# Mutating a nanobody against Yarrowia YALI0A08195p

Our target is YALI0A08195p, from Yarrowia.

Here is the target sequence: MQFKTLSILTAATAALSAPIEARDAQQYSLQASIGPGATGLKPLQLHGNNIVYGLTQGYSDFRAEDDGDIIKLFAAGYPGLSLDVAQDGELTFKSPPEPKEGFTFKGDGNVQDLEFNGSQEFYSCADKILGPLHPQVVYVKTGDKYECENPVKFTIAATKQ

And here is our starting nanobody, numbered sequentially along the chain: QVQLVESGGGLVQAGGSLRLSCAASRSNSSIYAMGWYRQAPGKQRELVADIRNGGYTDYADSVKGRFTIARDNAKNTAYLQMNSLKPEDTAVYYCNALRLGPNPSVLWGQGTQVTVSS

Backbone model:
């Protein structure tokens, strides 16, 4: 995706232009709010089909289609990727898109909490493949068990862009 | 320019109750979390409780079941209800708030003395 359809879209990019919805949809940054006092902020990132944090480069914005109480989440700039929750609770992207029901934003103002099925509790597990700069894979807790021995628990702050 | 205005401390007998309040001086949609830390003489400042904009709460183990944090977003105010107070709860209690935005920041109140006598 080259770019700034804004500066070019006044020109003749009509055939492959992003749908007008890209300008009407609300973009968010999502940050894991880790640790006591909610002070350890880590931006959530797209890595493959996974949502992670801890990579040294790259941020991903999310696009939300808000139809009242129902929030449909997508990777910004990738309308074919919708946010999904795997059987074990891992946050993933699905293609072709089938937006997962159950996500909402809770709280007032420009910074809200992400909720899934009434829970604000998320956690991460270290990806054990890489060395000391392991990305953290993000889960929502869906059962009684965590997917790793030392889960890091957090809320996800959603900031309107 | 946003300031935290604290109230509600004082002297109380063991087993008693106090309610602390912390109000942000201006409406500010960037306040994500509000809470309290405390510091007893000779000890490090420790988290007591915090509450996120969406209502998620976190408590120190030493106060779970006795303290309750709540937040009124319309008033930009957090409240800490402290029940079943013990002498070891004696400390200066500091309200804080976490602001998000391009330059995230933590705001601190001036502190409120809480003294629990036996």
């Amino acid at each position: 995706m080259q770019f700034k359809t804004l500066s070019i879209l006044t020109a003749a990019t009509a055939a492959l232009s992003a749908p007008i919805e890209a300008r009407d949809a609300q973009q968010y940054s999502l940050q894991a709010s880790i640790g006591p006092g909610a002070t350890g902020l880590k931006p959530l990132q797209l890595h493959g089909n996974n949502i992670v944090y801890g990579l040294t480069q790259g941020y991903s914005d999310f696009r939300a289609e808000d139809d009242g109480d129902i929030i449909k989440l997508f990777a910004a700039g990738y309308p074919g990727l919708s946010l999904d929750v795997a059987q074990d609770g891992e946050l993933t992207f699905k293609s072709p898109p089938e937006p997962k029901e159950g996500f909402t934003f809770k709280g007032d103002g420009n910074v809200q909490d992400l909720e899934f099925n009434g829970s604000q509790e998320f956690y991460s597990c270290a990806d054990k493949i890489l060395g000391p700069l392991h990305p953290q894979v993000v889960y929502v807790k869906t059962g009684d068990k965590y997917e790793c021995e030392n889960p890091v628990k957090f809320t996800i702050a959603a900031t309107k862009q | 320019q946003v300031q935290l205005v604290e109230s509600g401390g004082g002297l109380v007998q063991a087993g008693g109750s106090l309610r602390l309040s912390c109000a942000a001086s201006r409406s500010n949609s960037s306040i994500y979390a509000m809470g309290w830390y405390r510091q007893a003489p000779g000890k490090q400042r420790e988290l007591v409780a915090d509450i996120r904009n969406g209502g998620y709460t976190d408590y120190a183990d030493s106060v779970k079941g006795r303290f309750t944090i709540a937040r009124d977003n319309a008033k930009n105010t957090a409240y800490l209800q402290m029940n079943s107070l013990k002498p070891e709860d004696t400390a200066v209690y500091y309200c804080n708030a976490l602001r998000l935005g391009p330059n995230p920041s933590v705001l601190w109140g001036q502190g409120t003395q809480v003294t629990v006598s036996s």

Every structure and outcome we discuss is computed rather than measured.

## Trial 1: Leu98His

We begin in CDR3 with Leu98His, and the design ranks better. The leucine rests against the target's Ala38. Histidine keeps that contact, extends it to Gly37 and Thr39, and forms a hydrogen bond with the Gly37 backbone. A flat ring with polar nitrogens can both cover a surface and bond to exposed backbone, which plausibly explains the gain here. This design becomes the template, the running best that we mutate and compare against.

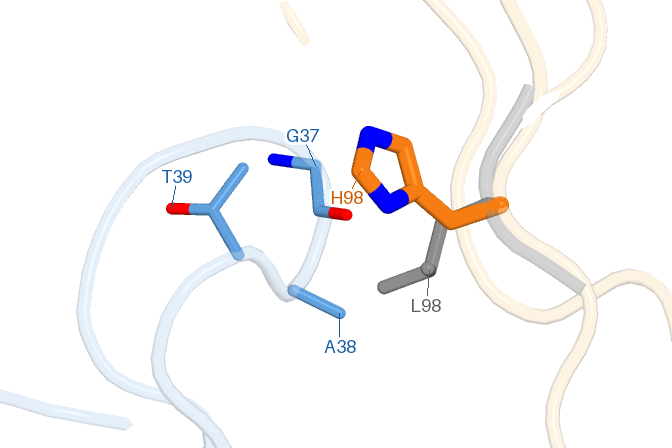
Leu98His beside the target's Gly37, Ala38 and Thr39, with the old side chain in gray, the new one in orange and target residues in blue. Each close-up shows one of several predicted models, with close polar atoms joined by dashes; the discussion ignores those that don't recur across predictions.

## Trial 2: Gly101Phe

A little further along CDR3 we try Gly101Phe, and predicted affinity decreases sharply. The glycine only grazes the target's Thr159, and the variant cannot be placed reliably on the target. Phenylalanine adds bulk and restricts the backbone, which this version of the loop may not accommodate, but the contacts don't tell us. We keep the template.

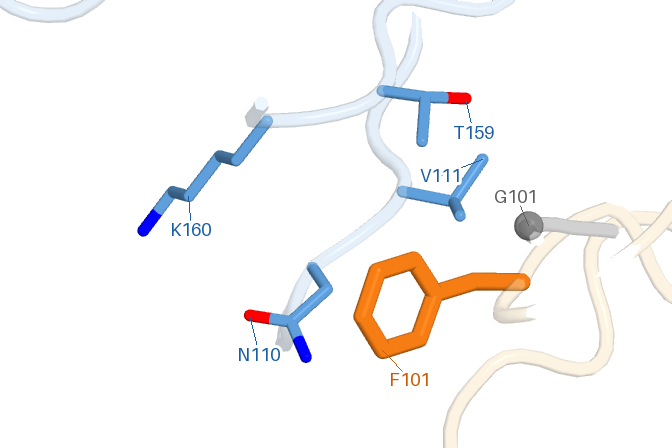
Gly101Phe with the target's Asn110, Val111, Thr159 and Lys160.

## Trial 3: Tyr32Gly, Ala33Asp and Gly101Asp

Now we combine Tyr32Gly and Ala33Asp in CDR1 with Gly101Asp in CDR3. The set is predicted to be severely damaging, and we drop it. Look at what Tyr32 does: it lies against the target's Ser33, Val111, Asp113 and Ala157, and hydrogen-bonds to Asp113 and Thr155. Glycine has no side chain to do any of that. The aspartates also put charge where the binder's Ala33 meets the target's Gly37, and near its Thr159. With no trustworthy complex, we can't divide the blame.

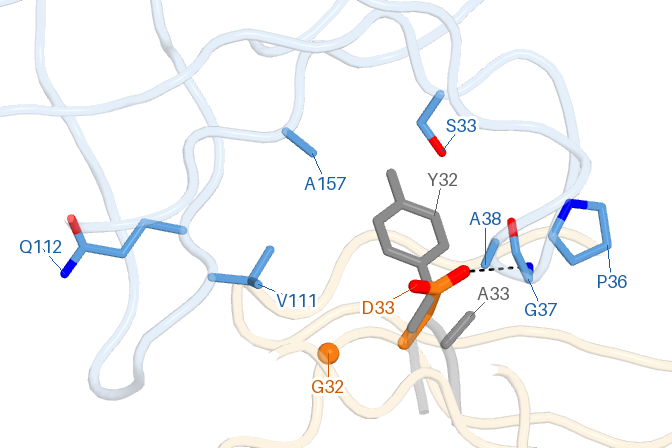
Tyr32Gly and Ala33Asp with the target's Ser33, Pro36, Gly37, Ala38, Val111, Gln112 and Ala157.

## Trial 4: Gly54Tyr and Gly101Phe

What about Gly54Tyr, in CDR2, together with Gly101Phe? The pair ranks far worse. In the template, the backbone of Gly54 hydrogen-bonds to the target's Asp113 and Gln120; for the variant, no dependable binding mode emerges. Since Gly101Phe is already costly by itself on this template, we learn little about the tyrosine. Neither mutation is kept.

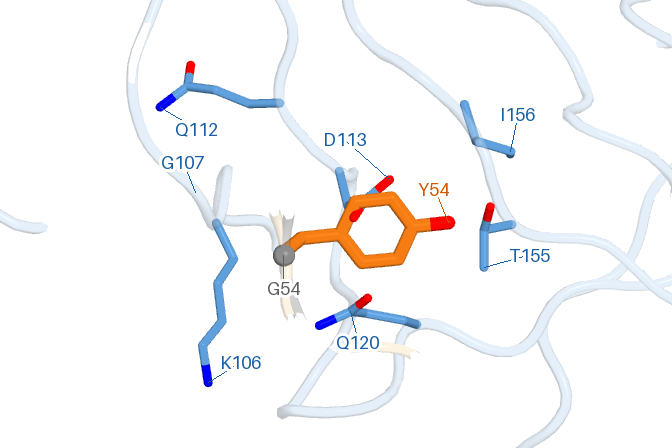
Gly54Tyr, laid onto the earlier design's pose, near the target's Lys106, Gly107, Gln112, Asp113, Gln120 and Thr155.

## Trial 5: Gly54Tyr and Val106Asp

Next we pair Gly54Tyr with Val106Asp in CDR3, which is expected to reduce affinity greatly. The binder's Val106 has no consistent contact to lose, while Gly54 has its backbone bonds to the target. A large ring might crowd the CDR2 loop as it stands, or the new charge might disturb CDR3. The modelled complex is too uncertain to say, and the template stays.

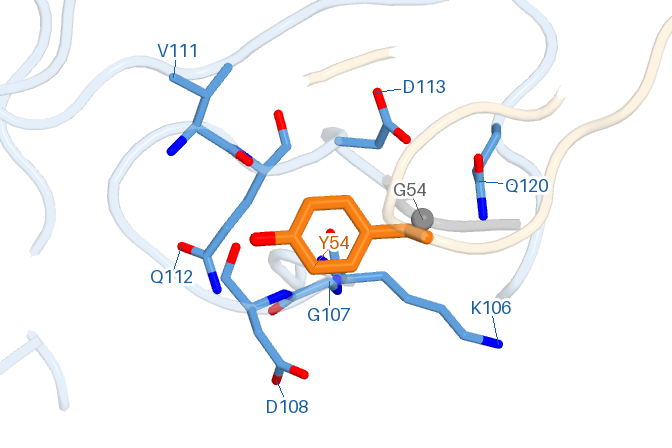
Gly54Tyr, superimposed on the earlier design's pose, with the target's Lys106, Gly107, Asp108, Val111, Gln112, Asp113 and Gln120.

## Trial 6: Asp50Gly and Tyr56Trp

These CDR2 mutations, Asp50Gly and Tyr56Trp, are predicted to weaken binding substantially. Asp50 touches the target's Pro36 and hydrogen-bonds to the backbone of its Gly37, while Tyr56 leans on its Gln120 and Thr155. So we remove a bonding side chain and enlarge a ring that is already in contact. Either could be why the variant finds no convincing position, and we discard both.

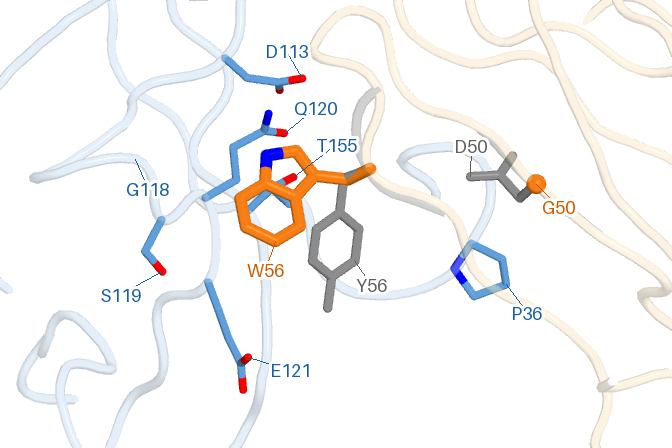
Tyr56Trp and Asp50Gly, laid onto the earlier design's pose, near the target's Pro36, Asp113, Gln120, Glu121 and Thr155.

## Trial 7: Arg52Asn, Gly54Ser and His98Leu

With Arg52Asn and Gly54Ser in CDR2, plus His98Leu in CDR3, the ranking is much worse. Arg52 hydrogen-bonds to the backbone of the target's Ser33 and Gly35, and both touches and bonds to Thr155. Asparagine is polar too, but probably too short to span those partners. We also alter the backbone-bonding Gly54 and give up the histidine's bond to the target's Gly37. No reliable structure separates these effects, so we move on with the same template.

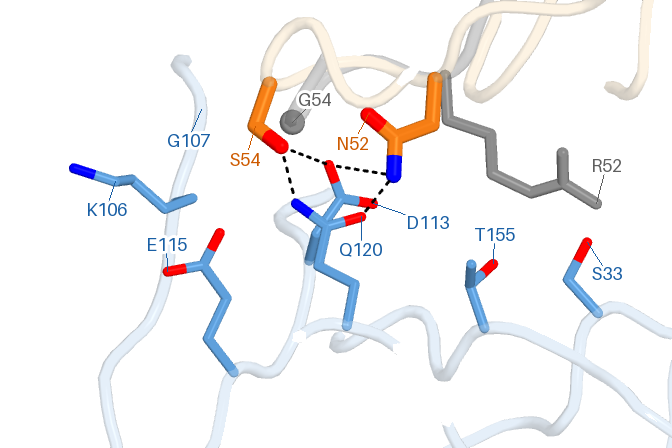
Gly54Ser and Arg52Asn with the target's Ser33, Lys106, Gly107, Asp113, Glu115, Gln120 and Thr155.

## Trial 8: Asn53Ile, His98Met and Gly101Phe

Here we make Asn53Ile in CDR2, with His98Met and Gly101Phe in CDR3, and predicted affinity increases. Asn53 had touched the target's Gly107 and hydrogen-bonded to the backbone of Asp108 and Val111; isoleucine instead sits against Gln112. Met98 gives up the histidine's hydrogen bond and lies against the target's Gly37 and Leu41. Phe101 meets the target's Asn110, and the binder's unchanged Pro104 now reaches Leu41 as well.

We seem to be trading hydrogen bonds for nonpolar contact, which should suit a leucine on the target, although no single mutation can take the credit. And notice that Gly101Phe, so costly alone, is part of an improvement in this company. All three go into the new template.

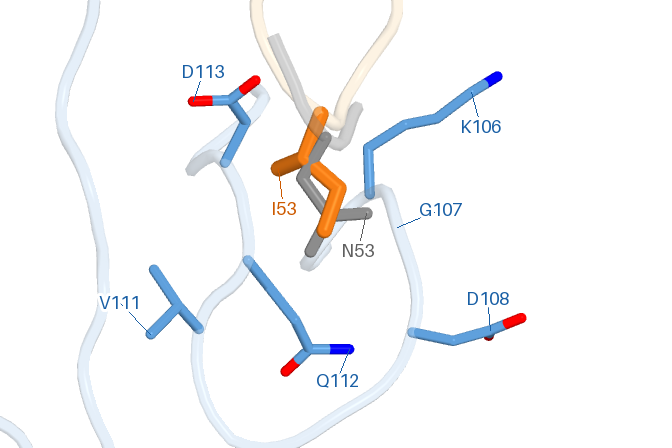
Asn53Ile with the target's Lys106, Gly107, Asp108, Val111, Gln112 and Asp113.

## Trial 9: Tyr32Gln and Gly55Pro

Tyr32Gln in CDR1 and Gly55Pro in CDR2 together rank far below that template. Glutamine can form hydrogen bonds, but it lacks the ring that covers the target's Val111 and Ala157. Gly55 only brushes the target's Asp113 and Gln120, yet proline there could distort the backbone beside Gly54. Both explanations are guesses, because the placement is unreliable. We keep neither mutation.

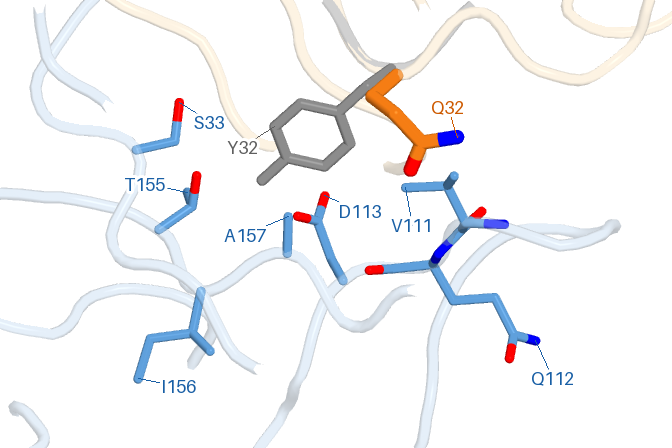
Tyr32Gln, laid onto the earlier design's pose, near the target's Ser33, Val111, Asp113, Thr155 and Ala157.

## Trial 10: Tyr32Arg

Now Tyr32Arg on its own, which is predicted to be very damaging. You might expect arginine to pair with the target's Asp113, yet we get no credible complex. Because this is a single mutation, we can attribute the loss to position 32. The likely lesson is that the site wants a flat ring against the target's Val111 and Ala157, with a hydroxyl placed for Asp113 and Thr155. Tyrosine stays.

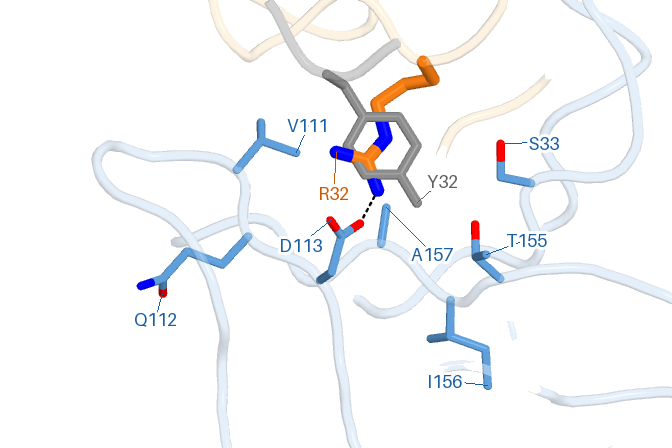
Tyr32Arg with the target's Ser33, Val111, Gln112, Asp113, Thr155, Ile156 and Ala157.

## Trial 11: Tyr32Leu, Ile53His and Leu100Ile

We change all three loops with Tyr32Leu, Ile53His and Leu100Ile, and predicted affinity decreases steeply. Leucine at 32 is hydrophobic but cannot make the tyrosine's hydrogen bonds. Histidine alters the side chain facing the target's Gln112, and isoleucine shifts the branch point where Leu100 fits against the target's Leu41 and Val111. The model settles on no clear arrangement. Losing Tyr32 may be explanation enough, and the template is unchanged.

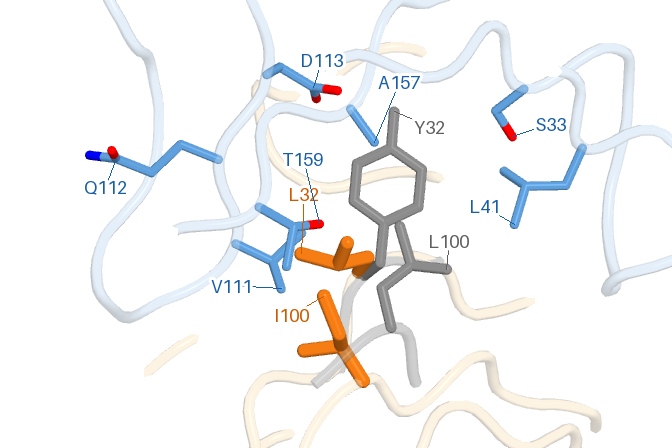
Tyr32Leu and Leu100Ile, superimposed on the earlier design's pose, near the target's Ser33, Leu41, Val111, Asp113, Ala157 and Thr159.

## Trial 12: Ser30Gly, Arg52Ala and Gly55Ala

Take Ser30Gly in CDR1 with Arg52Ala and Gly55Ala in CDR2: a large drop in affinity is expected. Ser30 hardly reaches the target's Gly109, and Gly55 is similarly marginal. Arg52, though, contacts and hydrogen-bonds to the target's Thr155, which a methyl group is unlikely to replace. That makes it my main suspect, although we have no dependable structure to check. We set these mutations aside.

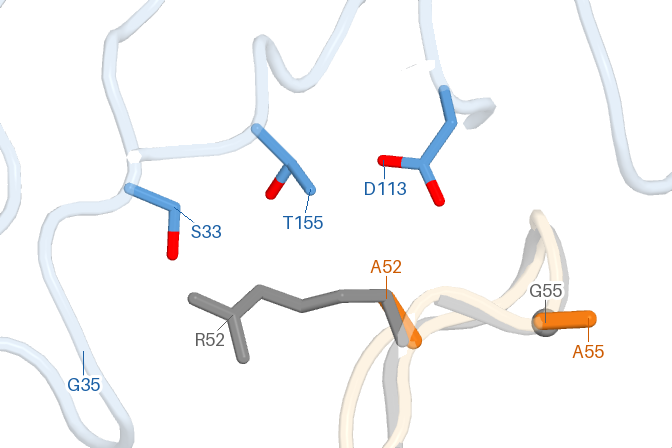
Arg52Ala and Gly55Ala, laid onto the earlier design's pose, with the target's Ser33, Gly35, Asp113 and Thr155.

## Trial 13: Asp50Glu, Arg52Tyr and Gly54Phe

Within CDR2, Asp50Glu, Arg52Tyr and Gly54Phe are predicted to weaken binding heavily. Asp50 now just skims the target's Pro36, and glutamate lengthens it without changing its charge. Tyrosine replaces the flexible arginine at the target's Thr155, and phenylalanine adds another ring where Gly54 bonds to Asp113 and Gln120. That may be too much reshaping for one loop, but the variant's position is uncertain. Nothing is carried forward.

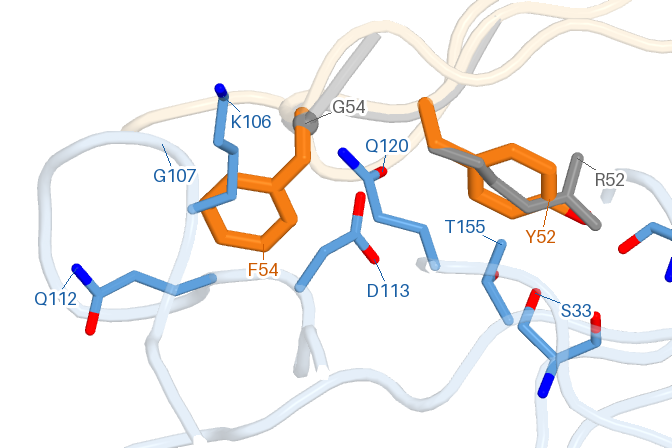
Arg52Tyr and Gly54Phe, laid onto the earlier design's pose, near the target's Ser33, Gly35, Lys106, Gln112, Asp113, Gln120 and Thr155.

## Trial 14: Tyr32Trp, Gly54His and Tyr56Phe

This time every new residue is aromatic, with Tyr32Trp, Gly54His and Tyr56Phe, and the design ranks far worse. Tryptophan is larger than Tyr32 and lacks its hydroxyl, so it probably can't reproduce the bonds to the target's Asp113 and Thr155. Histidine adds bulk at 54, and Phe56 removes a hydroxyl from the ring beside the target's Gln120, Glu121 and Thr155. Lacking a trustworthy complex, we can't single one out. The template stands.

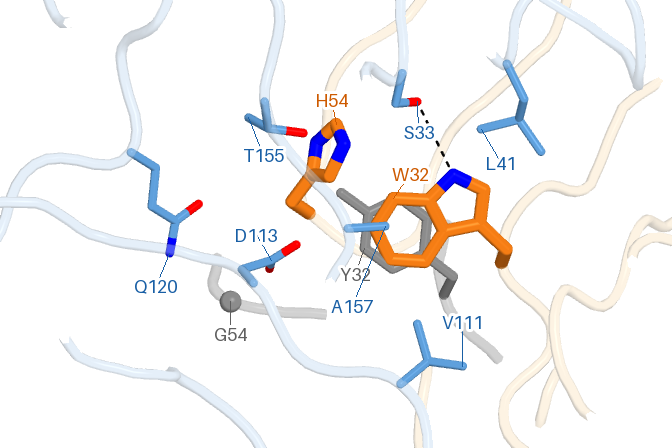
Tyr32Trp and Gly54His with the target's Ser33, Leu41, Val111, Asp113, Gln120, Thr155 and Ala157.

## Trial 15: Arg52Trp and Phe101Thr

For Arg52Trp in CDR2 with Phe101Thr in CDR3, predicted affinity decreases markedly. A rigid tryptophan seems poorly suited to the arginine's bond with the target's Thr155, and threonine offers the target's Asn110 much less surface than phenylalanine does. Either loss could leave the nanobody without a well-defined placement, as we see here. We retain both template residues.

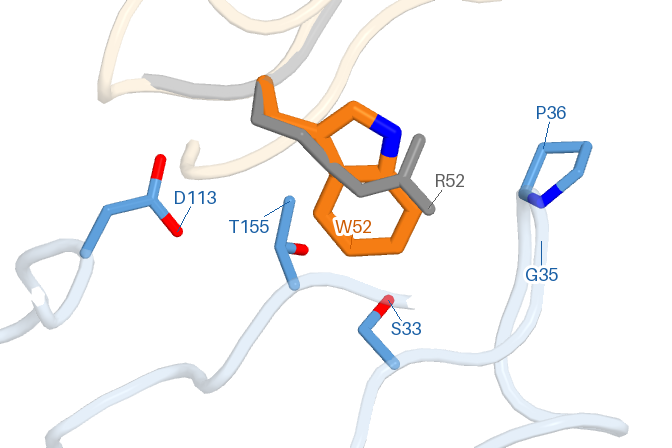
Arg52Trp, superimposed on the earlier design's pose, with the target's Ser33, Gly35, Pro36, Asp113 and Thr155.

## Trial 16: Asp50Thr, Gly54Asn and Tyr56Ser

Small polar residues enter CDR2 through Asp50Thr, Gly54Asn and Tyr56Ser, a combination predicted to be strongly damaging. Serine keeps a hydroxyl but loses the ring that covers the target's Gln120, Glu121 and Thr155. The other mutations remove a charge near the target's Pro36 and add a side chain where Gly54 bonds through its backbone. The missing ring is a plausible cause, though the model is too unsure to confirm it. We keep the template.

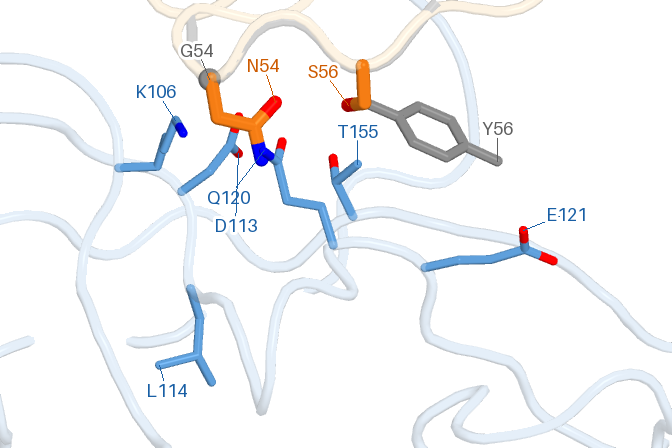
Gly54Asn and Tyr56Ser, laid onto the earlier design's pose, near the target's Lys106, Asp113, Leu114, Gln120, Glu121 and Thr155.

## Trial 17: Met98Leu

Back in CDR3, Met98Leu is predicted to be tolerated, ranking about level with the template. Leucine touches the target's Gly37 and Leu41, just as methionine does. In this setting, a medium-sized hydrophobic side chain appears sufficient, whichever shape it has. With no gain, we stay with Met98.

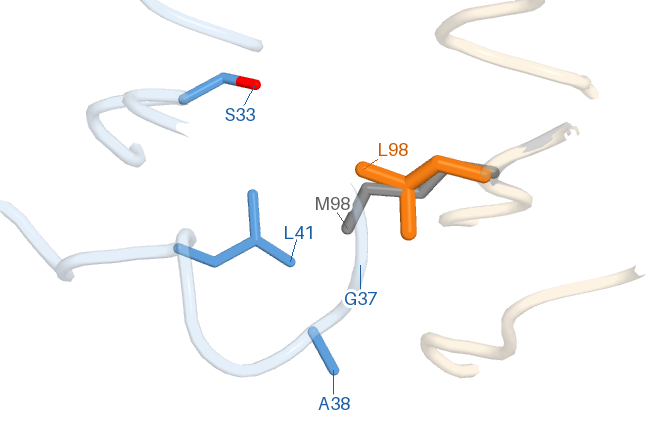
Met98Leu with the target's Ser33, Gly37, Ala38 and Leu41.

## Trial 18: Gly54Tyr and Val106Asp

We apply Gly54Tyr and Val106Asp to the current template, and they are predicted to strengthen binding greatly. Tyr54 keeps the backbone bond to the target's Gln120, though not the one to Asp113. Its side chain lies against the target's Lys106, Gly107, Gln112 and Asp113, and hydrogen-bonds to the Val111 backbone. In CDR3, valine had touched the target's Ala38; Asp106 contacts both Gly37 and Ala38 and bonds to the Ala38 backbone. Elsewhere, the binder's Ala33 gains contact with the target's Pro36, and Arg52 touches and bonds to the target's Ser33, while Ile53 leaves Gln112.

Remember that this very pair ranked far worse in trial 5. The templates differ only by the mutations of trial 8. Back then, Asn53 engaged the target's Gly107 and Val111 backbone, just where Tyr54 now sits, so replacing it may have freed the site. That is an inference, and we can't split the gain between tyrosine and aspartate. We keep both.

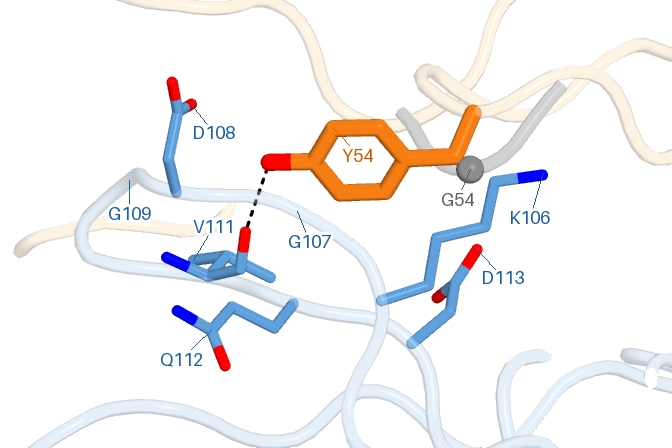
Gly54Tyr with the target's Lys106, Gly107, Asp108, Gly109, Val111, Gln112 and Asp113.

## The resulting design

Our best design comes from trial 18 and carries Asn53Ile, Gly54Tyr, Leu98Met, Gly101Phe and Val106Asp. It ranks far better than the start, and its interface is predicted with confidence.

Here is its sequence: QVQLVESGGGLVQAGGSLRLSCAASRSNSSIYAMGWYRQAPGKQRELVADIRIYGYTDYADSVKGRFTIARDNAKNTAYLQMNSLKPEDTAVYYCNAMRLFPNPSDLWGQGTQVTVSS

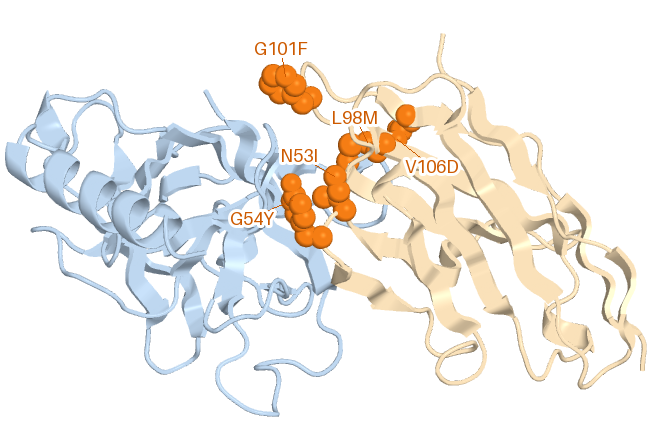
The whole final complex, with the target in pale blue, the binder in pale orange and side chains that differ from the start as orange spheres.

## What this target wants

So what do the predictions favor? On the target's strands, they favor tyrosine at binder position 32, covering Val111 and Ala157 and bonding to Asp113 and Thr155. Beside it, they favor the long, hydrogen-bonding Arg52, reaching the target's Ser33, Gly35 and Thr155, and the ring of Tyr56 against its Gln120, Glu121 and Thr155. With Ile53 in place, Tyr54 adds a ring by the target's Gln112 and a bond to its Val111 backbone.

In CDR3, they favor hydrophobic side chains: methionine or leucine at 98, Leu100 and Pro104 around the target's Leu41, and Phe101 against its Asn110 and Thr159. The binder's Asp106 supplies a polar partner for the backbone of the target's Ala38. Around the edge, the binder's Ala33, Tyr37, Leu47 and Asp50 meet the target's Pro36. Its Asp58 forms a salt bridge with the target's Lys153, though its Lys64 puts a like charge nearby.

The predictions argue against replacing Tyr32, Arg52 or Tyr56. Every variant that does so ranks far worse, although only Tyr32 is changed alone. They also warn against judging a mutation apart from its neighbours, since Phe101, Tyr54 and Asp106 each appear in much poorer designs and are favored only in combination.